# Shaping a minibinder against a GAF domain protein

The target is a GAF domain-containing protein from Colwelliaceae, and the sequence shown may be just one domain of it. Its binding site spans a helix bearing H20, N21, V24 and H28, a strand running through I64 to E69, and nearby surfaces around Y110 and I177 (sequences follow). The structures and binding effects here are all model predictions, and experiments might tell a different story.

Target sequence: MDNIVSSLSIALSNPRLTLHNKLVKLCHAIDKAIPSCNRVSIWLFSDDYCEMTSLMCIDETNTISAGEELFSDTYSDYFDHILNNQFLVSSDAKNCDIAKCFNLGYFDIYDIHSLLDITFEHDFKPLGIICCERTGNKTEWTEKDLNQLKRIASITSTFLADNVSKTYSKIDKSSLIEKLS

Starting minibinder: SIERAAEILEQVSPEVVAEVLRIESGEAPDSSVLEAADLEIEVERLDEEERAARRRSGVRYRAVVELDDDEDLDIYIGENDRPDRFFFTAKLS

The 93-residue binder meets this site mainly through its first helix, its last strand and its loops. Every replacement is made in the binder, and each variant is compared with the current lead, initially the starting design.

## The last strand and the arginine loop

Is L21I+F87R predicted to be an improvement or a regression? A large regression. Binder position 21 has no stable contact with the target either way. In the last strand, R87 lies against the target's G67 just as F87 does, but the binder's N80 and K91 lose hydrogen bonds to the target backbone. Glycine leaves a flat surface that may suit a ring better than a flexible, charged chain.

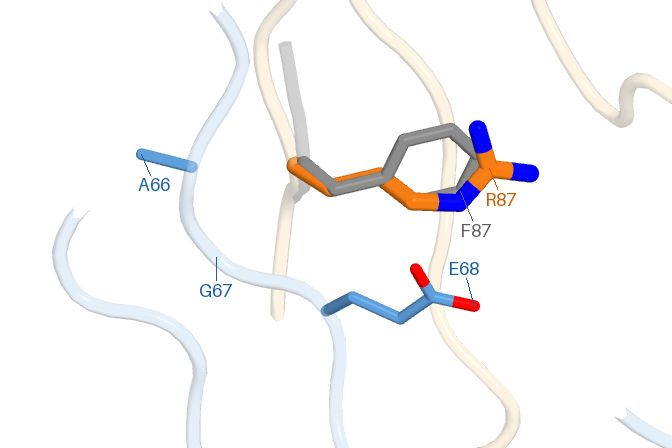
F87R beside target A66, G67 and E68, with the old side chain in gray, the new one in orange and target residues in blue. Each close-up shows one of several predicted models, with close polar atoms joined by dashes; the text counts only contacts that most of the models share.

What is the expected binding outcome of L21M+R85Y? Probably much weaker binding, with no reliable placement on the target. In the lead, the binder's R85 forms a salt bridge with the target's E69, which neutral tyrosine cannot supply. That is a plausible cause, though L21M might also disturb the binder's own helix.

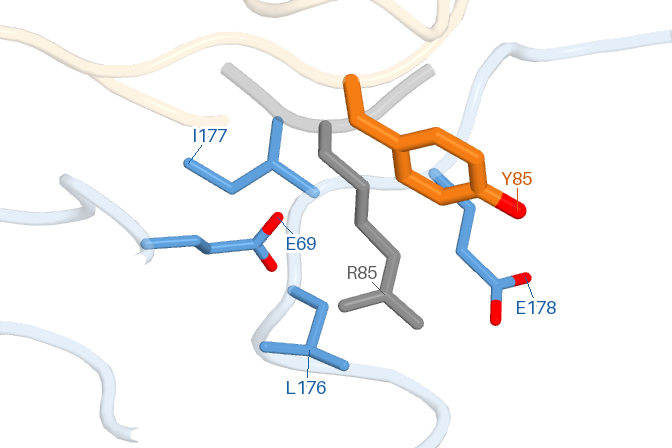
R85Y, overlaid on the lead's pose, near target E69, L176, I177 and E178.

Should L21G+R55Y be considered a gain in binding? No, it is predicted to lose binding. The binder's Y55 keeps the loop arginine's contact with target Y110 but gives up its salt bridge to E60. Binder position 21 remains off the interface, although glycine tends to destabilize helices, so either replacement could be responsible.

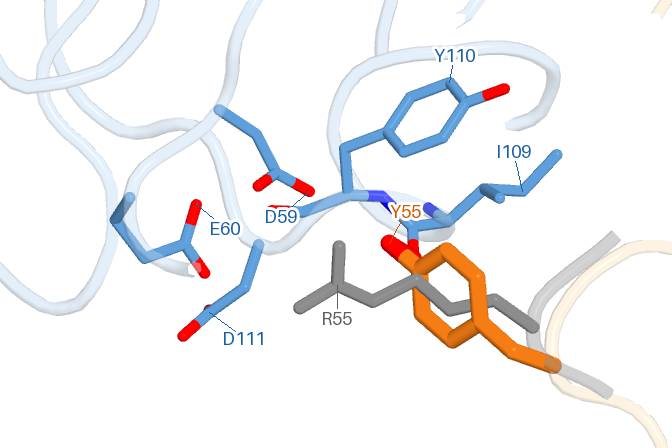
R55Y near target E60, I109 and Y110.

## The helix tip and the flanks of the site

Does I2A+A90S improve on the current lead in predicted binding? It falls far behind, and the model cannot settle on a bound arrangement. At the start of the binder's helix, I2 nestles among target V24, H28, I58, N62 and I64, a partly hydrophobic patch that alanine is probably too small to fill. The binder's A90 bonds to target I64 through its backbone, which serine could also do in principle.

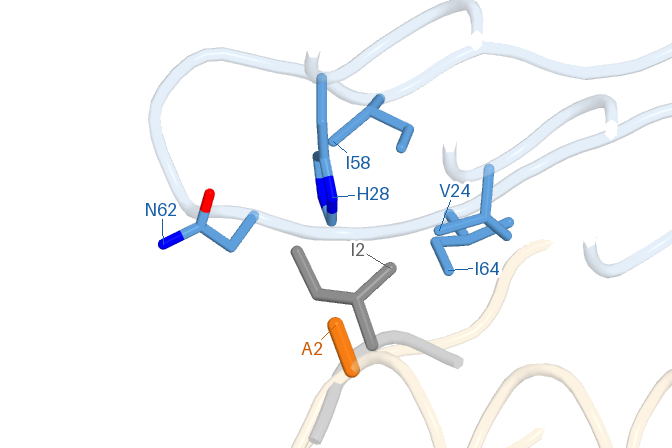
I2A among target V24, H28, I58, N62 and I64.

What should we expect from R55K+D84I? Probably a steep drop in binding, with no dependable pose. Lysine retains the charge of the binder's R55 but lacks its broad, flat tip, used near target E60 and Y110. In the last strand, D84 only grazes target I177, yet swapping it for a hydrophobic residue could alter the binder's local shape.

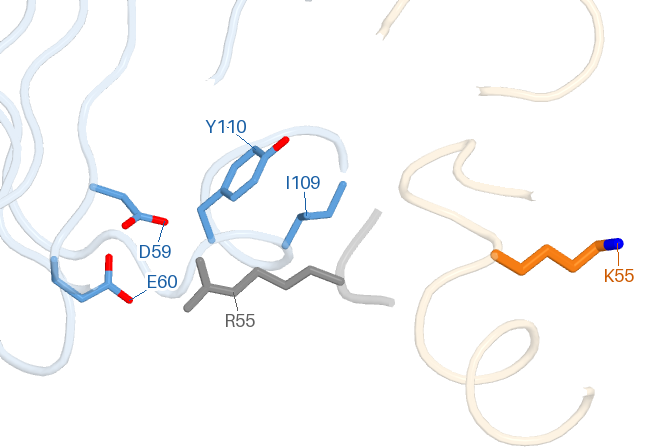
R55K, overlaid on the lead's pose, near target E60, I109 and Y110.

Does A18T+F86W gain binding? No, the predicted effect is neutral. Binder position 18, in the helix, makes no lasting contact before or after. In the strand, F86 rests against target I177, whereas the larger W86 merely brushes G67. That particular contact with I177 appears dispensable here.

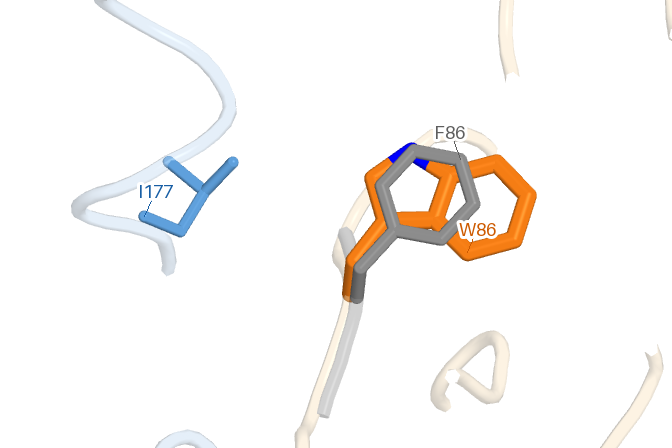
F86W near target I177.

In modelled binding, is D84E+R85M a step forward or back? A step back. The binder's E84 makes no consistent contact, and M85 still touches target E69 but cannot form a salt bridge. The binder's R82 also trades target E51 for D73. As with R85Y, the result suggests that this acidic region prefers a positive partner.

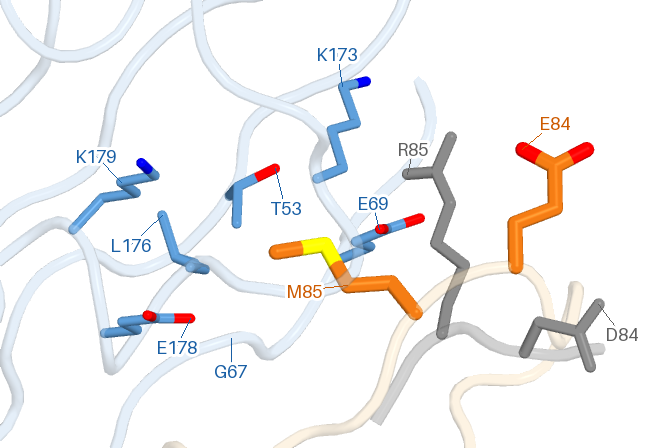
D84E+R85M near target G67, E69 and K173.

How is E24R+F87L expected to fare? Probably far worse, and no trustworthy complex emerges. The binder's E24 has no regular target partner in this lead, though reversing its charge could affect the helix or the surrounding electrostatics. Leucine at binder position 87 stays hydrophobic but lacks the flat face that phenylalanine offers target G67.

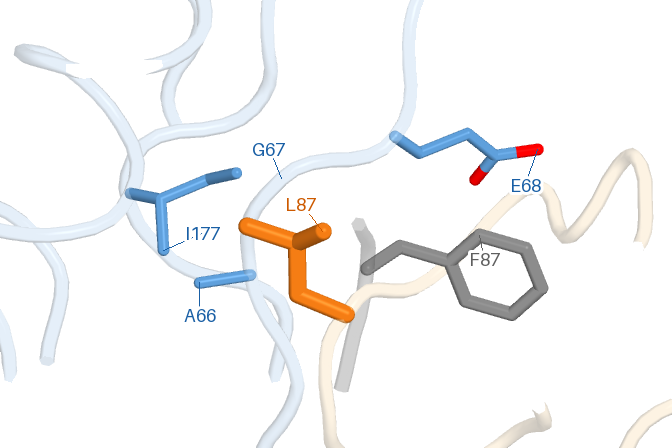
F87L near target A66, G67, E68 and I177.

## Along the helix and across the strand

Should A6N+V17F count as a gain in binding? Yes, a gain is predicted, and this variant becomes the current lead. In the binder's helix, A6 hardly reaches the target, whereas N6 hydrogen-bonds to target H20 and N21 and leans on V24. An amide can both donate and accept hydrogen bonds, which suits these polar neighbors. F17 keeps valine's contact with target I177, and the binder's E3 and E10 gain hydrogen bonds to target H28 and T18. The gain belongs to the pair, and comes despite binder R55 losing its salt bridge to target E60.

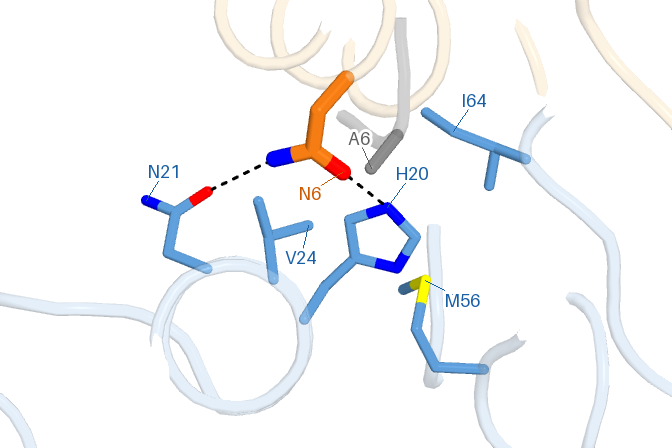
A6N beside target H20, N21, V24, M56 and I64.

Is F87R+F88Y an advance or a setback in predicted binding? A major setback. The binder's R87 gains a salt bridge to target E68 and a hydrogen bond to Y110, while Y88 preserves the backbone bond to A66. However, the pose shifts: binder F17 leaves target I177, and binder R82 and R85 lose their close fit against F71 and E69. Attractive new bonds may be worth little if the rest of the interface moves to accommodate them.

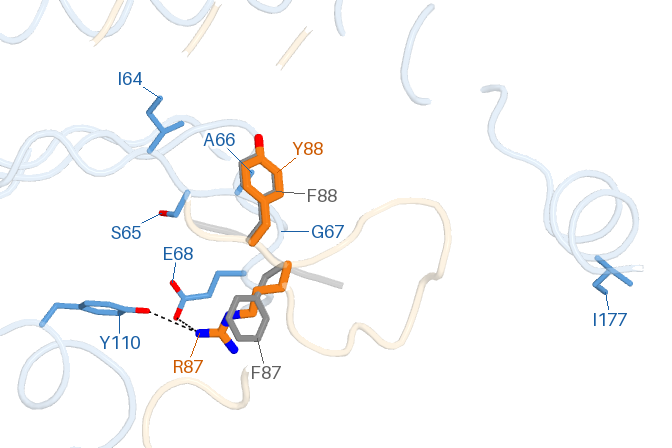
F87R+F88Y near target A66, G67, E68 and Y110.

What is the likely effect of S13I+R56M? Probably diminished binding. Binder position 13, in the helix, has no persistent contact with either side chain. In the loop, M56 settles against target Y110 in place of arginine's salt bridge to E68. Farther away, the binder's I2 slips off target H28, I58 and I64. The lost charge pair and the loosened helix tip may both contribute.

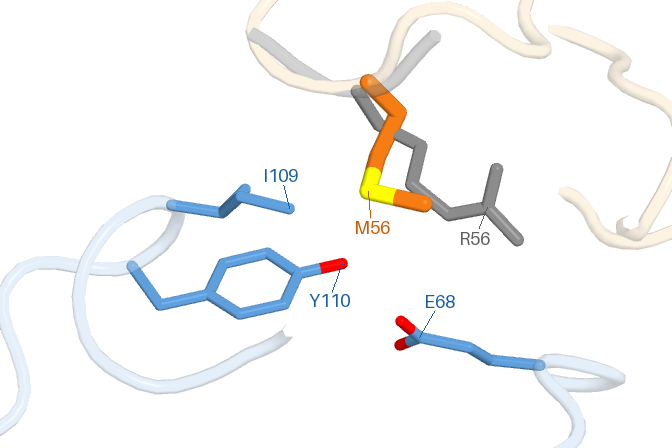
R56M near target E68, I109 and Y110.

Does R55F+D84E strengthen binding? No, the model expects it to weaken. In this lead, the binder's R55 hydrogen-bonds to the backbone of target I109 and lies against both I109 and Y110. F55 retains only the nonpolar contact with I109, while binder position 84 stays clear of the target. Arginine's combination of reach and hydrogen bonding seems useful in this loop.

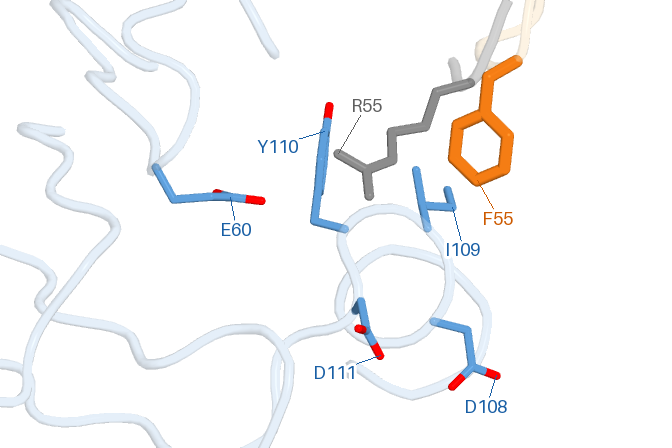
R55F near target E60, I109 and Y110.

## The two ends of the interface

In computed binding, is I2V+P83T an improvement or a regression? An improvement, and it takes over as the current lead, keeping A6N+V17F. The binder's V2 touches the same target residues as I2, namely H28, I58, N62 and I64, so a smaller branched chain seems sufficient. In the loop before the last strand, P83 has no firm contact, but T83 hydrogen-bonds to target E69, as proline cannot. Binder N80 regains a bond to that glutamate's backbone, while R82 moves from target E51 and E69 to D73. The added polar contacts may explain the gain, though neither replacement is tested alone.

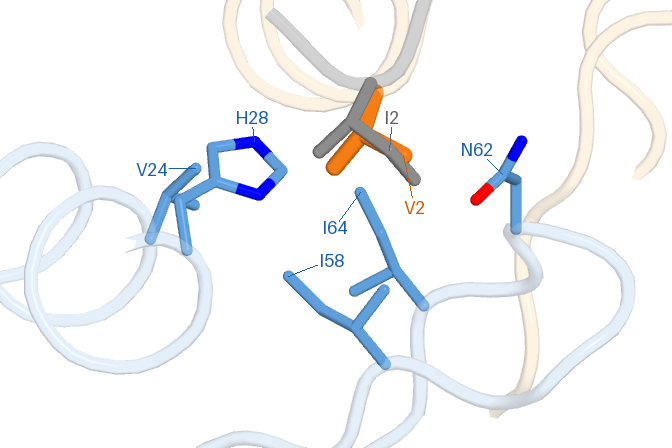
I2V among target V24, H28, I58, N62 and I64.

What binding outcome is expected for R85Q+K91Y? Probably a severe loss, with the binder's position left uncertain. In the lead, binder R85 bridges to target E51 and E69, and glutamine is polar but uncharged. At the strand's other end, K91 hydrogen-bonds to the backbone of target T61 and touches T63. Both ends may therefore be weakened at once.

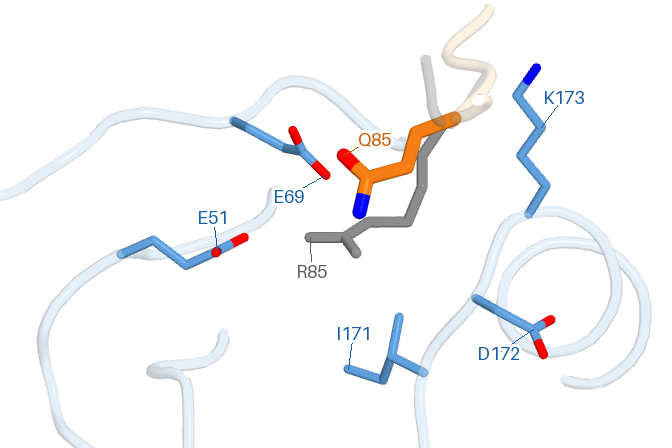
R85Q, overlaid on the lead's pose, near target E51, E69, D172 and K173.

Is N6K+F86M a binding gain? No, it is predicted to perform on par, so the lead stands. The binder's K6 keeps a hydrogen bond to target H20, gives up N21 and V24, and reaches M56 and the backbone of L180 instead. M86 holds on to target I177 but loses K173. Both positions appear adaptable, although opposing effects could be cancelling.

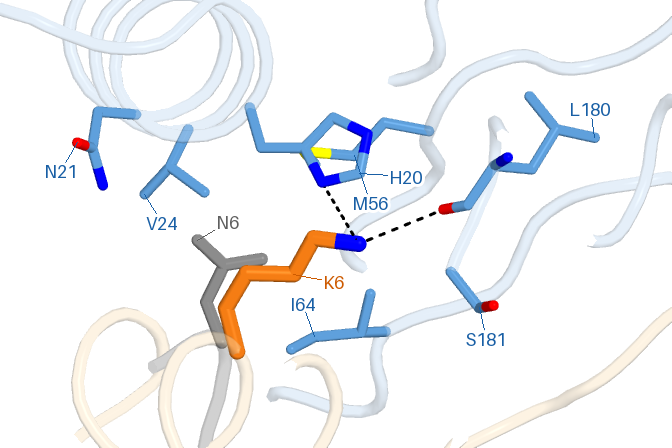
N6K near target H20, N21, M56 and L180.

## What the target asks of a binder

The best design overall carries I2V+A6N+V17F+P83T. It is predicted to bind better than the starting design, and its interface is modelled with confidence.

Final sequence: SVERANEILEQVSPEVFAEVLRIESGEAPDSSVLEAADLEIEVERLDEEERAARRRSGVRYRAVVELDDDEDLDIYIGENDRTDRFFFTAKLS

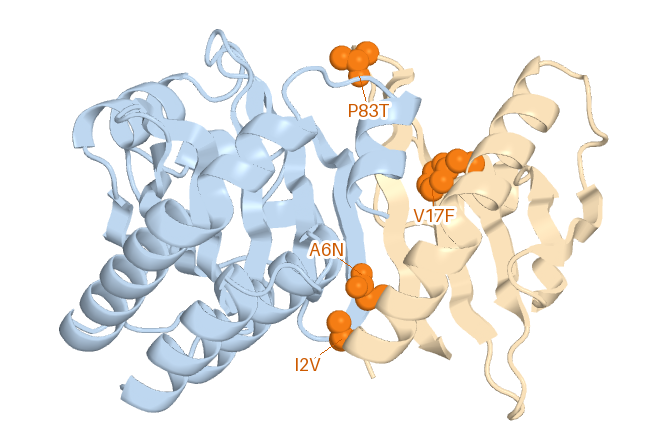
The final complex, with the target in pale blue, the binder in pale orange and side chains that differ from the start as orange spheres.

Because replacements come in pairs, preferences at single positions remain inferences. The predictions favor a last strand whose backbone pairs with target A66 and I64 through binder positions 88 and 90, with phenylalanine at 87 covering target G67. In the binder's helix, they favor valine or isoleucine at 2, a hydrogen-bonding side chain such as asparagine or lysine at 6 facing target H20, and a hydrophobic residue at 17 against target I177.

Around the target's acidic patches, they favor binder arginines at 85 for E51 and E69 and at 56 for E68, with threonine at 83 also bonding to E69. Arginine is likewise preferred at binder position 55, beside target I109 and Y110, while 86 appears to accept several large hydrophobic residues.

The predictions argue against shrinking binder position 2 to alanine, replacing the arginines at 55, 56 or 85, or exchanging F87 for leucine or arginine, even when the exchange offers a new salt bridge.